Engineer: The target is an archaeal baseplate protein. Where does our nanobody sit on it?

Target: MALPKLNIVKHNLILPSTGKKYIFRPFLVKEEKILMMAMESGEATDMIHALRDIITSCVEGDIKVNDLPMFDIEYIFLQLRSRSIGEKTPITYSLENDNCEKVKGANCSYLVEINLDEVQVEKNKDHKDIIDLTKEIKIKMRYPKIEASAEIIGLDGEKLIDKTFSMIGDCMEYIMEREEMHQTSDYSQKEVDDFLNSLSSPQFREIQKFFDTMPKLRKEVTAKCSECGKENKRVLEGLGDFFV

Starting nanobody: QVQLQESGGGLVQPGGSLRLSCAASGLPVSSFSTGWFRQAPGKEREFVAMIDFLLGDTDYADSVKGRFTISRDNGKNTVYLQMDSLKPEDTAVYYCAASRGWRFYSTEPAEYNSWGQGTQVTVSS

The two are predicted to dock like this:
């Protein structure tokens, strides 16, 4: 005789990047274990792997999690959290160089309650995925994959520069020269790198604007120190700020 | 997590010069974009200058362009703001700030998540 199968309430979500609809279930204990283990490890790459595994397990259909930008992954996880544990969550944070007037030797601990259902992926009206480099040349950009973002974590110096340029190159989907389309997948990595390295500083700045204006999961809050009552305004962004 | 500490503020006559320093610890200054902001009493914090982490490109508020210069010294893990031809309207608390992860260029305070304590600059008439 098999053990009983429990009914699971399912929910809808709309993917911020594409507008595609998916169905998901809340966390089960197995997903909570994955999350807790990643949180205890403290490694950013472990957290990224956990998020990918949890989303793959909870979201129905052909969702290609490895191809999603981080803001989609963060949004999906925030929806999962809201339906699994509850939409209201206390958030605490402290700031460097911020001394509490009431508790000597300690920074203020700011506290605010957030309704996760009210957190949105903020879109920038100036964001464009087609970049005009010259009158005759355009680049179609795509969002960086979660794997690429993970590779940059903790790098500095020459390695950070090299990996950042590699990731930017991977985000170029095609180059349009007047009427001719050049799919970057038809070229070697060196050929794409050489094109990217040939840009002037102003041309490269236009590509940087794509990344700076990408959609972001964020919310502005006004929090109070639990001890002295000092107020702080802050923009919370990404899972690091929403999940303590 | 990066920690930032400003220094170099003080009292200066109109037309004078000051150099502000922003010493960073915890992360290299080459891994984040750095901004300088200022806040006069009763006003909102406003953008002054920034230097991007990737190529070291700079930008300035119109009110300081040509008078202020931002620079970065990776060996000392410090960002500088050279302020020349100072005016009474430059009087403010000056803050340095580190960008949120993976930001190249921004003039908005919301794009910066680590801030120094501030240093007072006073330009007396």

Analyst: Numbering each chain sequentially, CDR2 and CDR3 cover a hydrophobic, helical patch around target Phe165, Phe204 and Phe211, beside a charged region around Glu237. All structures and binding effects here are computed, not measured.

Engineer: Should we avoid arginine 103 to asparagine with alanine 110 to tyrosine?

Analyst: Yes, predicted binding drops sharply. In CDR3, Arg103 forms a salt bridge with target Glu237, and Ala110 touches target Val235. The mutant has no reliable placement.

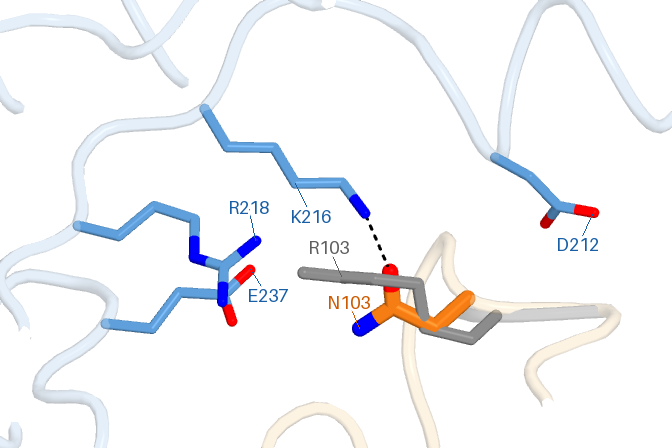
Arginine 103 to asparagine near target Lys216 and Glu237, with the old side chain gray, the new orange and target residues blue. The close-ups each come from a single predicted structure, whose polar contacts are dashed; the discussion ignores those that don't recur across predictions.

Engineer: Should arginine 103 to asparagine alone bind worse than the start?

Analyst: Yes, it is predicted to be far worse, again without a dependable pose. Asparagine may give up the salt bridge with nothing to compensate in this loop.

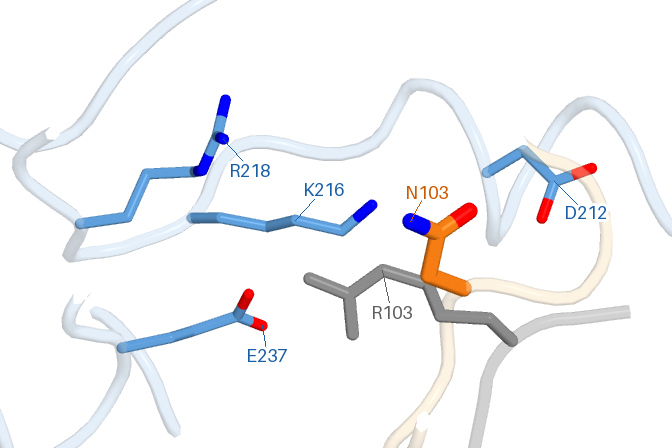
Arginine 103 to asparagine near target Asp212, Lys216 and Glu237.

Engineer: What is expected from phenylalanine 53 to methionine with alanine 110 to aspartate?

Analyst: Much weaker predicted binding. The originals touch target Leu160 and Val235, respectively. A charge may suit valine poorly, but the mutant's contacts are uncertain.

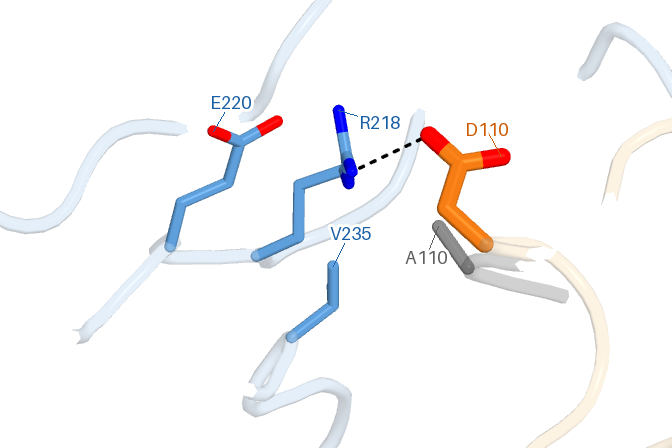
Alanine 110 to aspartate near target Glu220 and Val235.

Engineer: Should we avoid combining leucine 55 to isoleucine, arginine 103 to tryptophan and tyrosine 105 to tryptophan?

Analyst: Yes, modelled binding falls steeply. Binder Leu55 meets target Phe165 and Phe204, and binder Tyr105 meets Arg205. No convincing pose remains, perhaps through crowding or the lost salt bridge.

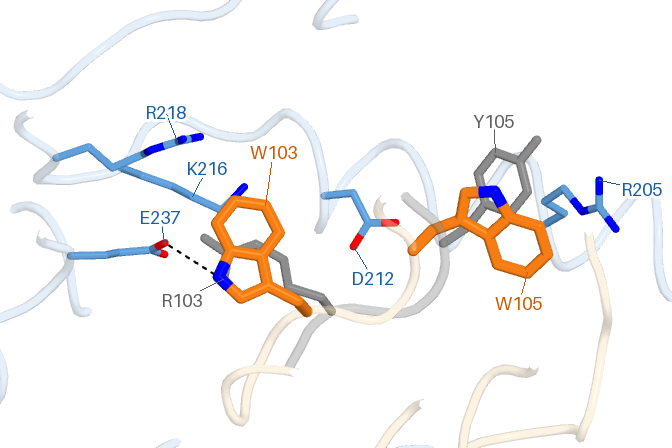
Arginine 103 and tyrosine 105 to tryptophan near target Arg205 and Glu237.

Engineer: Would phenylalanines 53 and 104, both to tryptophan, bind worse than the start?

Analyst: Yes, far worse in the prediction. Binder Phe104 nestles among target Thr164, Gln208, Phe211 and Asp212. Larger rings may not fit, though the mutant cannot be placed confidently.

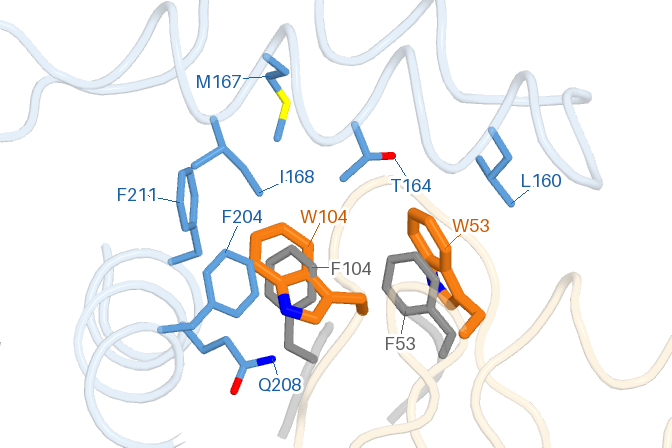
Phenylalanines 53 and 104 to tryptophan near target Leu160 and Phe211.

Engineer: What is the effect of aspartate 52 to methionine, arginine 100 to phenylalanine and phenylalanine 104 to methionine?

Analyst: Binding is expected to diminish greatly, with no trustworthy pose. Binder Asp52 only grazes target Gln208, so losing the ring at 104, or Arg100's salt bridges to target Glu237 and Asp241, may matter more.

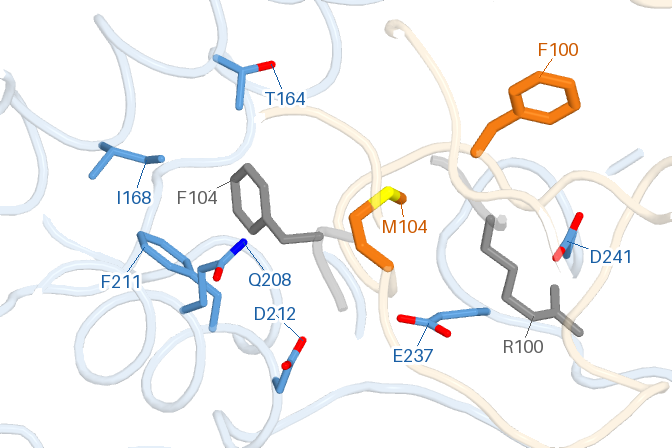
Phenylalanine 104 to methionine and arginine 100 to phenylalanine near target Phe211 and Asp241.

Engineer: Should phenylalanine 104 to histidine be avoided?

Analyst: Yes, predicted binding drops sharply, and the pose becomes unreliable. A smaller, more polar ring probably suits the pocket at target Phe211 poorly.

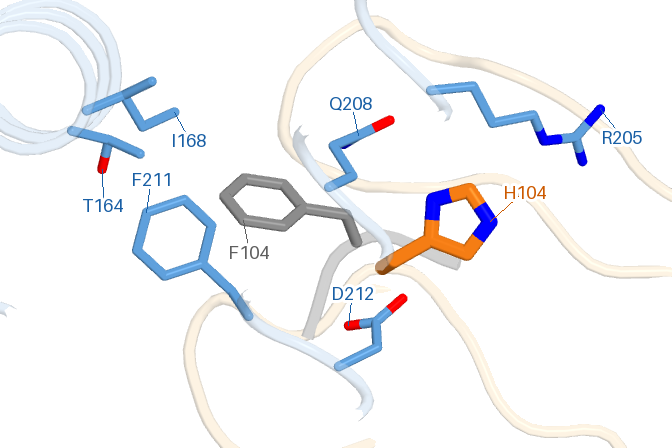
Phenylalanine 104 to histidine near target Thr164 and Phe211.

Engineer: Would proline 28 to lysine with serine 31 to tryptophan bind worse?

Analyst: Yes, computed binding is far worse. In CDR1, Pro28 rests on target Asp156, and Ser31 skims target Leu155 and Leu160. Lost rigidity or added bulk could explain why no clear pose emerges.

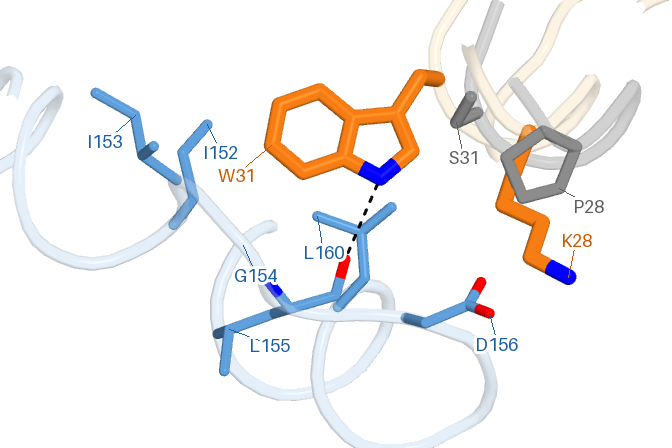
Proline 28 to lysine and serine 31 to tryptophan near target Leu155 and Asp156.

Engineer: What is expected from tyrosine 105 to phenylalanine?

Analyst: Better predicted binding, making this the current lead. The residue keeps its contact with target Arg205 and backbone hydrogen bond to Asp212, and adds Gln208. Binder Asp57 and Thr58 gain hydrogen bonds to target Ser201 and Arg205. Removing the hydroxyl may let the loops settle closer.

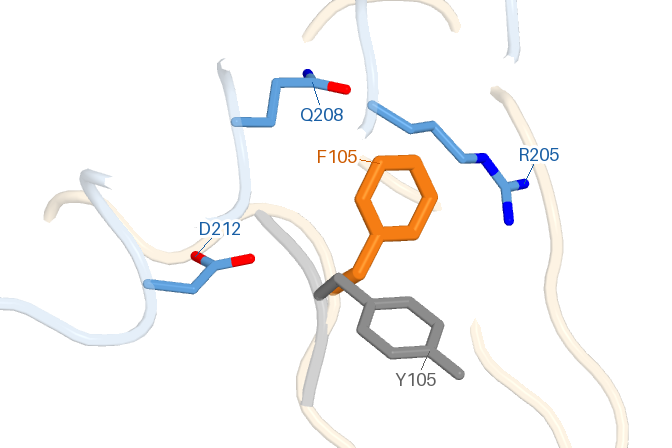
Tyrosine 105 to phenylalanine near target Arg205 and Gln208.

Engineer: Should we avoid aspartate 52 to glutamate with glycine 101 to tyrosine?

Analyst: No, predicted binding improves, and both carry forward. Binder Glu52 still only grazes target Gln208, while Tyr101 reaches target Ser149 and Ile152, where glycine had no steady contact. That packing plausibly helps, although other contacts shift and neither replacement is isolated.

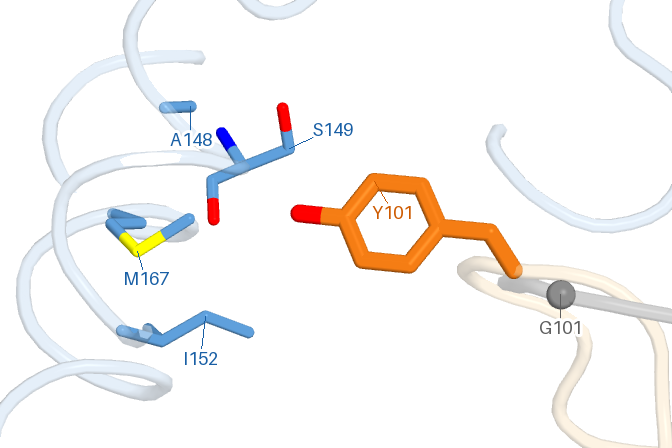
Glycine 101 to tyrosine near target Ser149 and Ile152.

Engineer: Should phenylalanine 105 to leucine bind worse than the current lead?

Analyst: Yes, it is modelled as worse. Leucine keeps the position's contacts and touches target Gln208, but neighbouring binder Phe104 loses its packing against target Asp212. A ring may support the loop better.

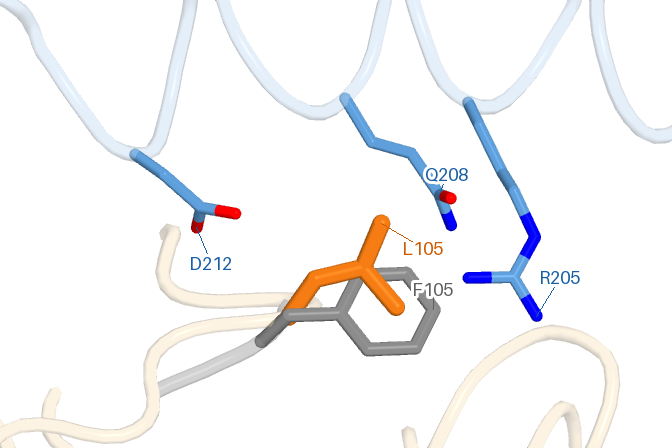
Phenylalanine 105 to leucine near target Arg205 and Asp212.

Engineer: What is the effect of leucine 55 to isoleucine with arginine 103 to threonine?

Analyst: Binding is expected to improve, so both stay. Binder Ile55 adds target Ser201 to its contacts. Binder Thr103 loses the Glu237 salt bridge but removes a positive charge beside target Lys216 and Arg218. That bridge is thus dispensable here; the contacts don't explain why asparagine fares so differently in the starting design.

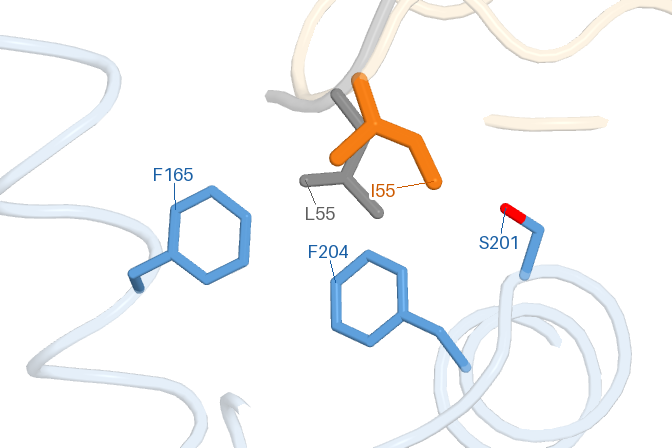
Leucine 55 to isoleucine near target Phe165, Ser201 and Phe204.

Engineer: Should we avoid serine 33 to asparagine, serine 99 to arginine and asparagine 113 to arginine together?

Analyst: No, predicted binding rises, and this becomes the current lead. The originals make little or no contact. Now binder Arg99 pairs with target Glu237, while binder Arg113 pairs with Asp241 and hydrogen-bonds to Val235's backbone, despite nearby target Arg234. Binder Asn33 makes no steady contact, and Arg100 shifts to target Leu155. Charge pairing probably contributes.

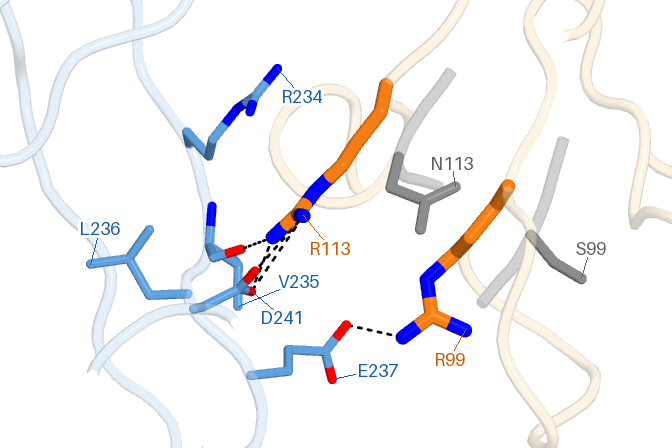
Serine 99 and asparagine 113 to arginine near target Glu237 and Asp241.

Engineer: Would isoleucine 55 to valine with aspartate 59 to tyrosine bind worse than the current lead?

Analyst: Yes, predicted binding is worse. Binder Val55 touches target Phe165 and Phe204. Binder Tyr59 hydrogen-bonds to target Arg205, which aspartate only brushed, but binder Phe105 loses its packing on Arg205 and Gln208. The rings may compete.

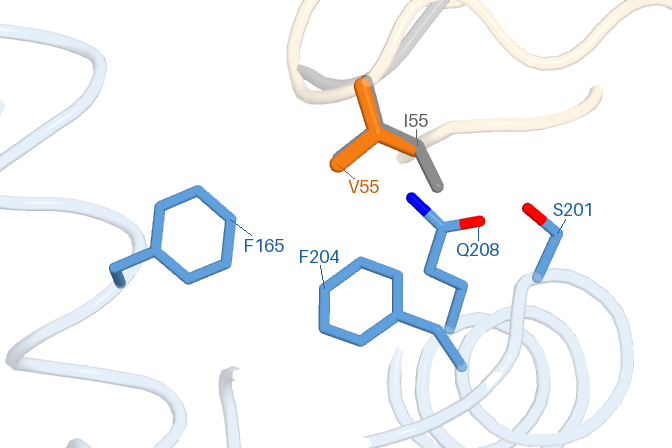
Isoleucine 55 to valine near target Phe165 and Phe204.

Engineer: What is expected from serine 30 to lysine, aspartate 59 to proline and phenylalanine 104 to serine?

Analyst: A large predicted loss. Binder Lys30 gains a salt bridge to target Glu158, and Pro59 has no steady contact. Binder Ser104 keeps the backbone hydrogen bond but loses the ring's packing, the likeliest cause.

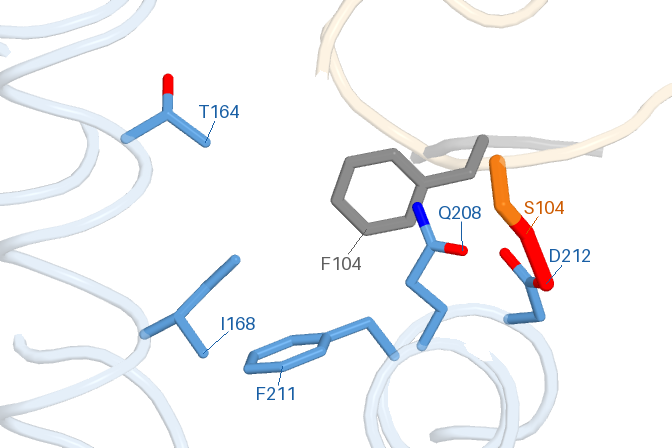
Phenylalanine 104 to serine near target Phe211 and Asp212.

Engineer: Should we avoid serine 30 to glycine, leucine 54 to alanine and threonine 103 to isoleucine together?

Analyst: Yes, modelled binding drops. Binder position 30 stays peripheral and Ile103 adds target Lys216, but Ala54 loses leucine's packing against target Ile161, Thr164, Phe165 and Phe204, probably leaving a gap.

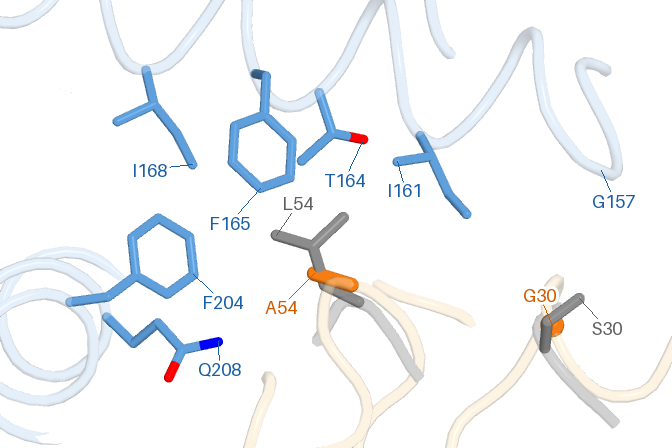
Leucine 54 to alanine and serine 30 to glycine near target Ile161 and Phe165.

Engineer: Which design is best overall?

Analyst: The one carrying Asn33, Glu52, Ile55, Arg99, Tyr101, Thr103, Phe105 and Arg113. It is predicted to bind far better than the start, with a confidently modelled interface.

Final nanobody: QVQLQESGGGLVQPGGSLRLSCAASGLPVSSFNTGWFRQAPGKEREFVAMIEFLIGDTDYADSVKGRFTISRDNGKNTVYLQMDSLKPEDTAVYYCAARRYWTFFSTEPAEYRSWGQGTQVTVSS

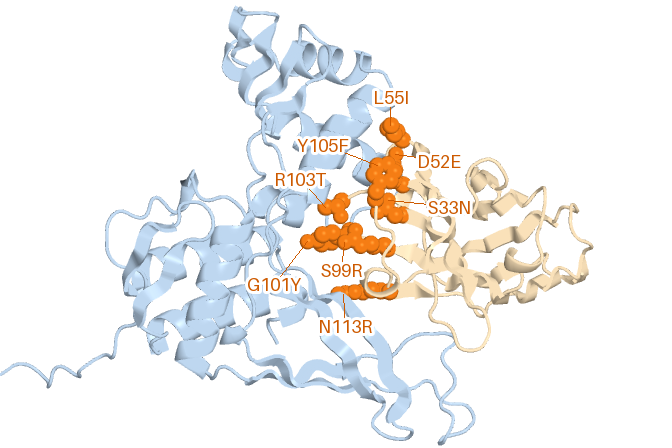
The final complex, with the target pale blue, the binder pale orange and side chains that differ from the start as orange spheres.

Engineer: What does this target want from a binder?

Analyst: The predictions favor a hydrophobic core on the helices: binder Trp102, Phe104 and Phe105, supported by Leu54 and Ile55. As parts of combined replacements, they also favor tyrosine at 101, threonine at 103, and arginines at 99 and 113 facing target Glu237 and Asp241. They disfavor replacing Phe104, asparagine at 103, leucine at 105 and, less certainly, shrinking positions 54 or 55.